Scientist: The target is a Klebsiella integrase, or possibly one domain of it: MSSMTNSLERLRKEKEKIKRQRREFKIKFVCLYVSILSHLKANPDNKVTKGSFGDAKKITVANDGFFFDISFKYDYARNKVRIIVSEESLSLKVRLTLRLTASKAKWRIVKISHKKFKYIFRVMKPQLIEELIVFLIRYL

The starting minibinder is: NKELREIYDAFEDYVEYVYKLKQRKGSLSEKEKREIKKELKKFAKALGMSKRQLKYLEKNLAN

Where do they meet?

Colleague: Mainly along a target helix running from Arg23 to Ala42. Its Ile27, Val30 and Val34 form a nonpolar strip against the binder's Phe11, Val15 and Tyr19, while the target's Lys41, Lys50 and Lys57 pair with acidic residues on the binder's first helix. All structures and binding outcomes here are computer predictions, with nothing measured.

Scientist: What do Tyr8Trp and Tyr56Trp do, in the binder's first and third helices?

Colleague: They are predicted to strengthen binding greatly, and this variant becomes the incumbent, the design to beat. Trp8 keeps tyrosine's contacts with target Arg23 and Lys26 and adds Ile27. Trp56 still meets target Lys28 and Ala105, reaches Cys31, and hydrogen-bonds to the Ala105 backbone. The larger rings probably cover more surface, though this pair cannot separate their contributions.

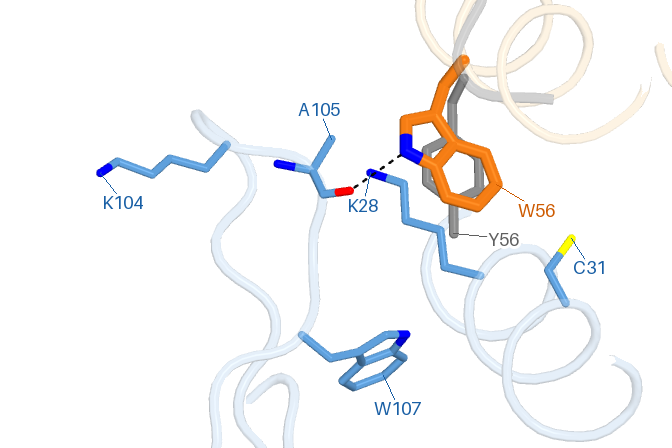
Tyr56Trp is shown with the old side chain in gray, the new in orange, and target residues including Lys28, Cys31 and Ala105 in blue. Throughout, dashed lines are the polar contacts of just the one model drawn; the description keeps to bonds found in a majority of the models.

Scientist: Building on that, what about Asp13Lys in the first helix and Met49Trp in a loop?

Colleague: Predicted binding is far weaker, with no reliable placement of the binder. Asp13 forms a salt bridge with target Lys50, and Met49 rests against target Ile27. Lysine could repel that charged partner, and tryptophan may be too bulky.

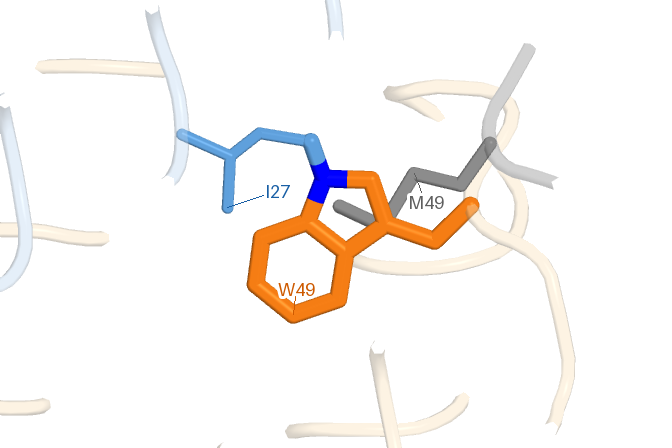
Met49Trp appears beside target Ile27.

Scientist: And Leu47Lys with Gly48Ala, where the second helix ends?

Colleague: That variant underperforms in silico. Leu47's backbone hydrogen-bonds to target Arg23, whereas Lys47 only grazes it, perhaps because the positive charges repel. Position 48 hardly meets that arginine either way.

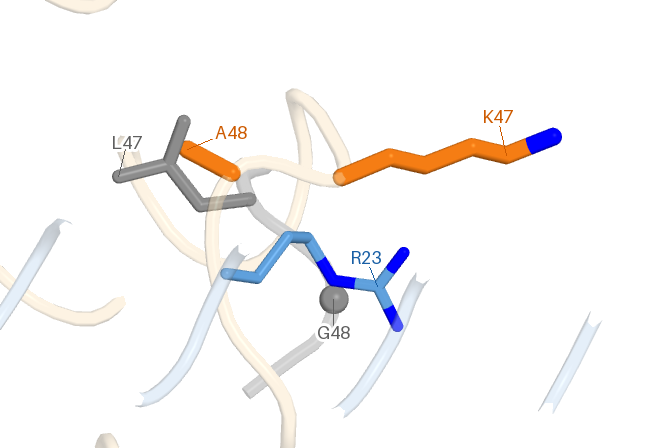
Leu47Lys and Gly48Ala are drawn with target Arg23.

Scientist: How do Trp8Phe and Trp56Arg fare?

Colleague: They are expected to hurt badly, and no dependable complex emerges. Phenylalanine offers less surface to target Arg23, Lys26 and Ile27, while arginine would replace a broad ring with a positive charge beside target Lys28. Either could contribute.

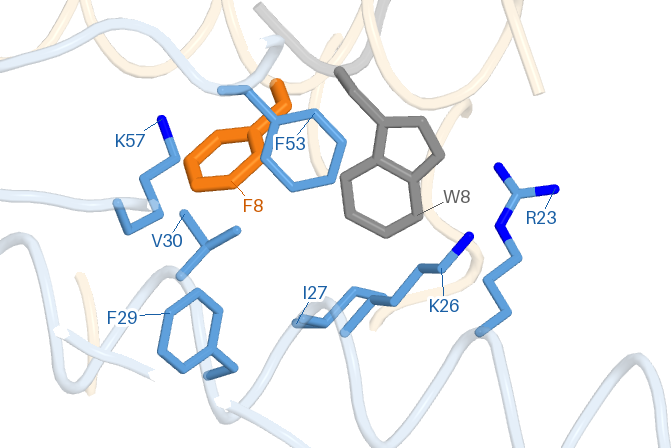
Trp8Phe is shown near target Arg23, Lys26, Ile27 and Val30.

Scientist: What if Gly48Ala comes with Ala62Leu, near the binder's end?

Colleague: This variant is predicted to bind more tightly, and both changes carry forward. Ala48 still only brushes target Arg23, and position 62 has no lasting target contact before or after. Elsewhere, Trp8 gains target Val30, while Trp56 and Leu57 lose packing against target Ala105 and Ile27, respectively. These contacts don't clearly explain the gain.

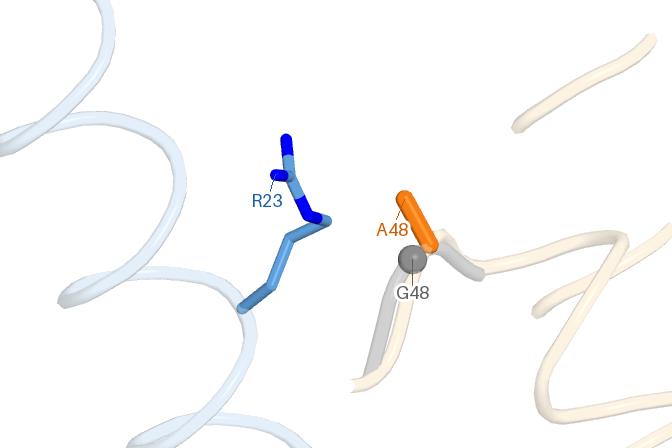
Gly48Ala appears with target Arg23.

Scientist: What happens with Trp8Asp and Gln23Thr, both in the first helix?

Colleague: They are predicted to weaken binding sharply. Asp8 forms salt bridges with target Arg23 and Lys26 but gives up the ring's packing, including against Ile27 and Val30. Binder Phe11 loses target Ile27 too. Thr23 drops glutamine's hydrogen bond to the target's Ser38 backbone and merely skims Ala42. The new charge pairs apparently cannot repay those losses.

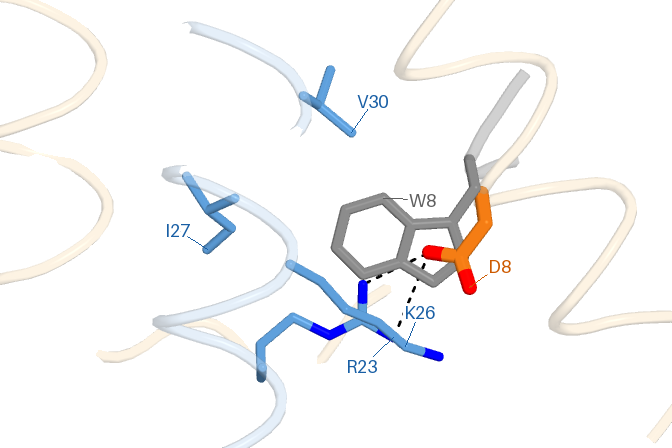
Trp8Asp is drawn among target Arg23, Lys26, Ile27 and Val30.

Scientist: And Glu12Tyr in the first helix, with Leu57Met in the third?

Colleague: Predicted binding is weaker. Tyr12 retains packing with target Val30 and Tyr33 and leans on Lys57, but loses glutamate's salt bridges to Lys50 and Lys57. Met57 fits closer than leucine against target Ile27 and Cys31. Among other shifts, Trp56 loses its hydrogen bond. The lost charge pairing may outweigh the extra packing.

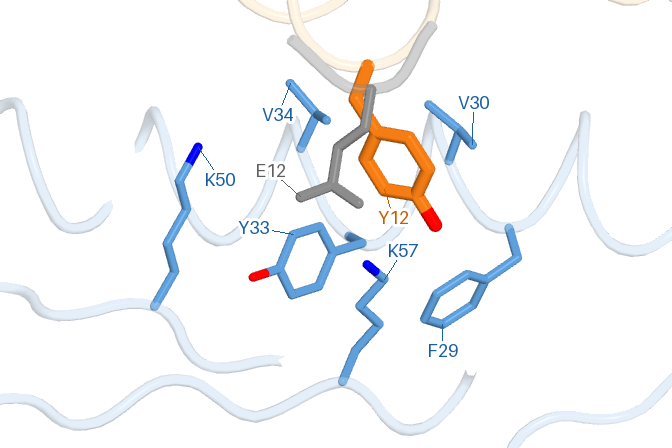
Glu12Tyr is shown with target Val30, Tyr33, Lys50 and Lys57.

Scientist: What about Ala48Gly with Trp56Ala?

Colleague: The pair underperforms by a wide margin in silico. Gly48 gains a backbone hydrogen bond to target Arg23, but Ala56 scarcely reaches target Lys28 and loses Cys31 and the Ala105 hydrogen bond. A methyl group probably leaves that patch uncovered.

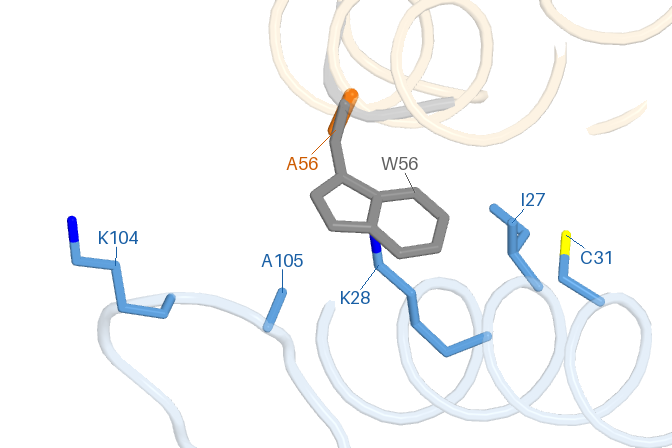
Trp56Ala appears beside target Lys28, Cys31 and Ala105.

Scientist: How about Tyr19Glu and Gln23Ser, late in the first helix?

Colleague: The variant is predicted to bind much more weakly, and its position on the target is uncertain. In the incumbent, Tyr19 lies across target Val34, Ser35 and Ser38, and Gln23 bonds to the Ser38 backbone. Glutamate likely suits that uncharged surface poorly, and serine may be too short.

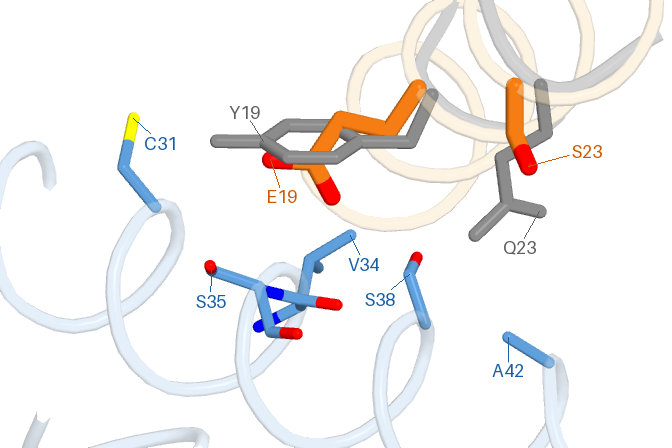
Tyr19Glu and Gln23Ser are laid onto the earlier design's pose, near target Val34, Ser35 and Ser38.

Scientist: What do Leu21Val in the first helix and Arg52Glu in the third do?

Colleague: They are expected to help, and this variant becomes the incumbent. The contacts don't say why. Neither residue at position 21 steadily touches the target, Glu52 gives up arginine's salt bridge to target Glu24, and Trp56 loses its hydrogen bond to target Ala105, though it now lies against that residue.

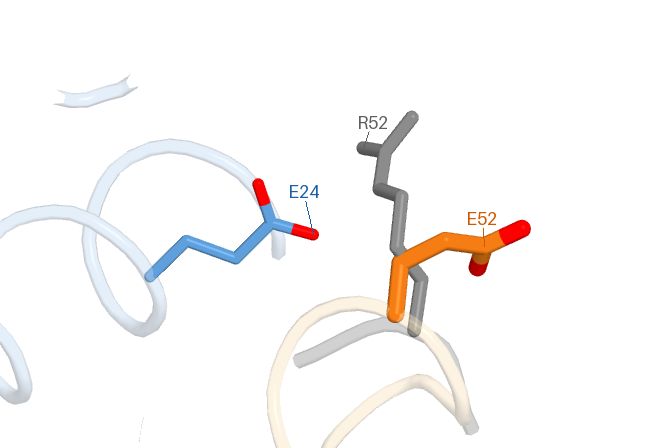
Arg52Glu is drawn with target Glu24.

Scientist: And Glu12Leu with Glu16Leu, a helical turn apart?

Colleague: Predicted binding is much weaker. Leu12 meets target Val30, Tyr33 and Val34, and Leu16 meets Val34 and Leu37, but the glutamates' salt bridges to target Lys41, Lys50 and Lys57 vanish. The binder shifts, and Trp8 loses target Val30. The acids may hold the helix in register in a way nonpolar contact cannot.

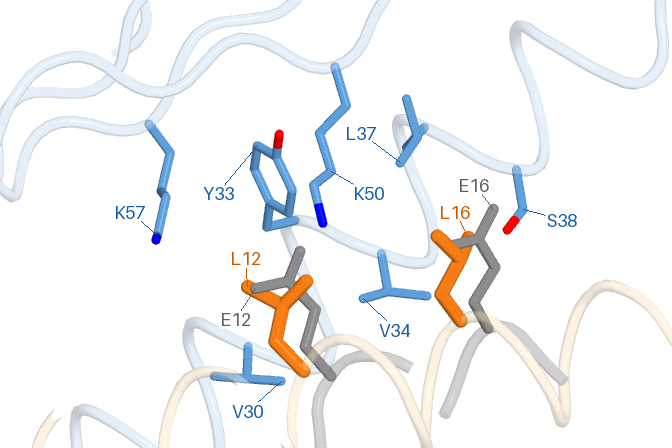
Glu12Leu and Glu16Leu are shown with target Val30, Tyr33, Val34, Leu37, Lys50 and Lys57.

Scientist: What comes of Glu12Lys with Trp56Arg?

Colleague: Together they are predicted to weaken binding greatly, leaving no trustworthy bound arrangement. Lys12 would face glutamate's former partners, target Lys50 and Lys57, and Arg56 would sit by target Lys28. Repulsion is plausible at both sites, on top of losing the ring.

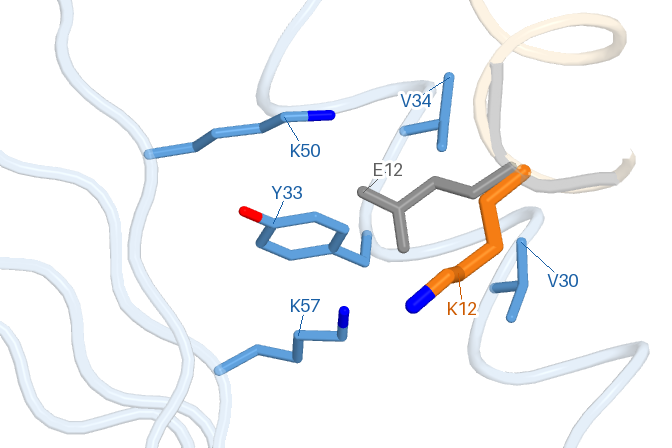
Glu12Lys is overlaid on the earlier design's pose, near target Tyr33, Lys50 and Lys57.

Scientist: How do Phe11Val and Gln23Leu compare with the incumbent?

Colleague: They underperform in silico. Valine, in the first helix, loses phenylalanine's hold on target Ile27 and Val30. Leu23 trades the hydrogen bond for packing against target Ser38 and His39, while binder Tyr19 loses Ser38. Shorter reach at 11 or lost polarity at 23 could be responsible.

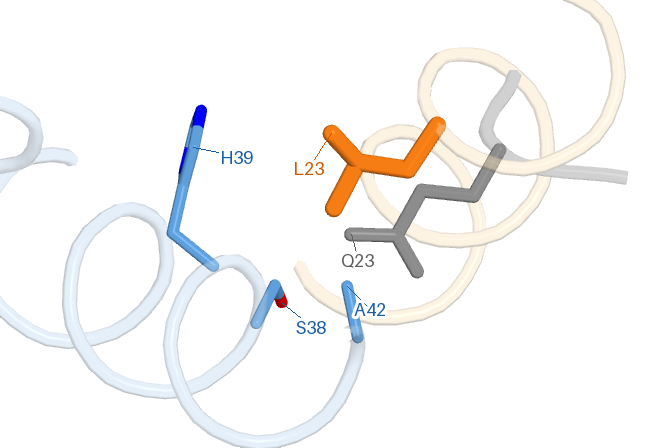
Gln23Leu appears beside target Ser38, His39 and Ala42.

Scientist: What about restoring two starting residues, with Trp8Tyr and Ala48Gly?

Colleague: Predicted binding is about the same, so the incumbent stays. Tyr8 keeps only target Lys26, losing Arg23, Ile27 and Val30, and position 48 remains marginal. This suggests that Trp8's extra contacts matter little, and that Trp56 may account for more of the earlier gain.

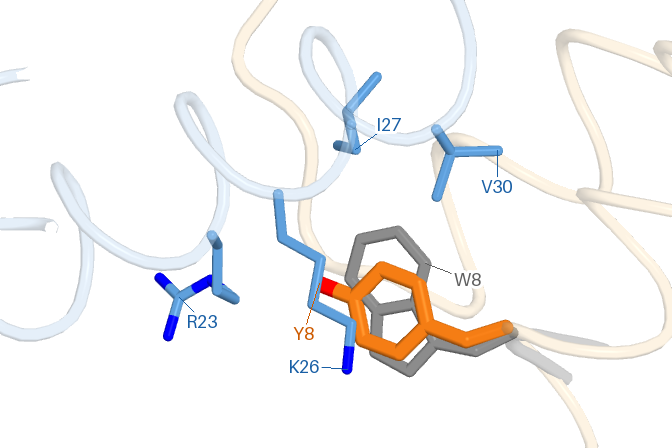
Trp8Tyr is drawn with target Arg23, Lys26, Ile27 and Val30.

Scientist: And Trp8Tyr with Gln53Phe, the latter in the third helix?

Colleague: The variant roughly ties in silico and is not kept. Tyr8 again holds only target Lys26. Phe53 retains glutamine's contacts with target Glu24 and Ile27 and adds Lys28. Nearby, binder Ser50 gains a hydrogen bond to target Glu24, while Trp56 loses target Cys31. Gains and losses may cancel.

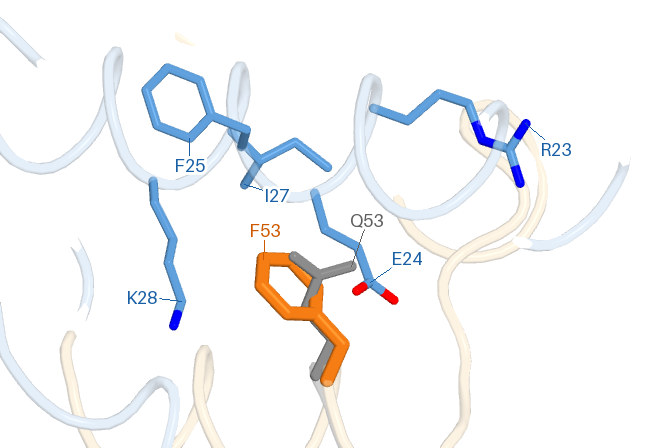
Gln53Phe is shown near target Glu24, Ile27 and Lys28.

Scientist: What about Ala48Asp with Trp56Leu?

Colleague: That pair is expected to hurt greatly. Asp48 engages target Arg23 through packing, a salt bridge and a backbone hydrogen bond. Leu56, however, leaves target Lys28, Cys31 and Ala105 and only grazes Ser103 and Lys104. Leucine seems a poor substitute for the broad, flat ring.

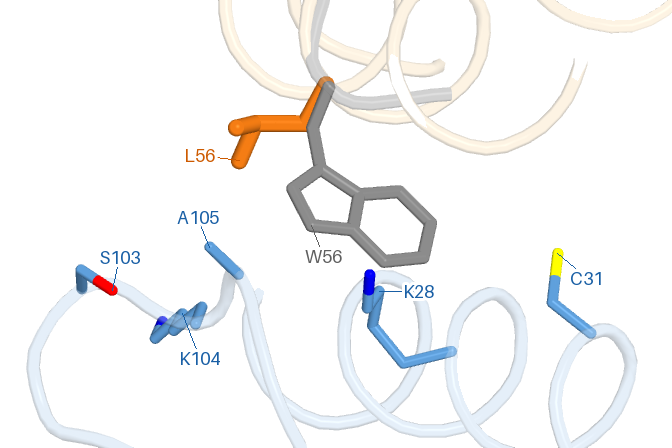
Trp56Leu appears with target Lys28, Cys31, Ser103, Lys104 and Ala105.

Scientist: Which design comes out best overall?

Colleague: The one carrying Tyr8Trp, Leu21Val, Gly48Ala, Arg52Glu, Tyr56Trp and Ala62Leu. Its interface is modelled with confidence, and it is predicted to bind far more tightly than the start: NKELREIWDAFEDYVEYVYKVKQRKGSLSEKEKREIKKELKKFAKALAMSKEQLKWLEKNLLN

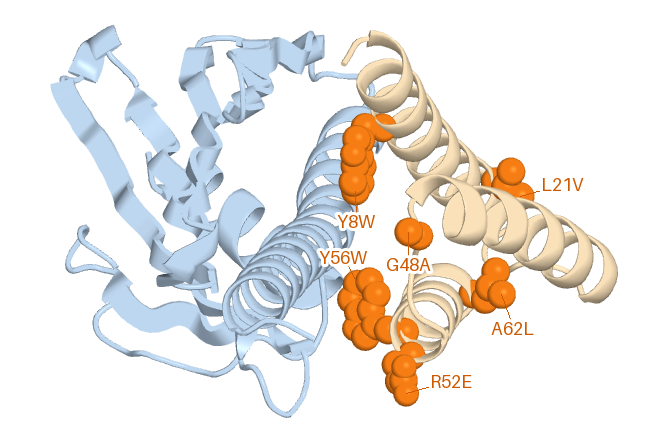
The final complex shows the target in pale blue, the binder in pale orange, and side chains that differ from the start as orange spheres.

Scientist: So what does this target want from a binder?

Colleague: The changes come in pairs, so individual roles are inferred. The predictions favor tryptophan at binder position 56, against target Lys28, Cys31 and Ala105, and acids at 12, 13 and 16, facing target Lys41, Lys50 and Lys57. Along the target helix they favor keeping the binder's aromatic Phe11 and Tyr19, flexible Met49 and hydrogen-bonding Gln23, with either tryptophan or tyrosine at 8.

They disfavor positive charge at binder positions 12, 13, 47 and 56, all near basic target residues, as well as smaller aliphatic side chains at 11 or 56. They also argue against trading the rings at 8 and 19 for acids, or the acids at 12 and 16 for nonpolar packing.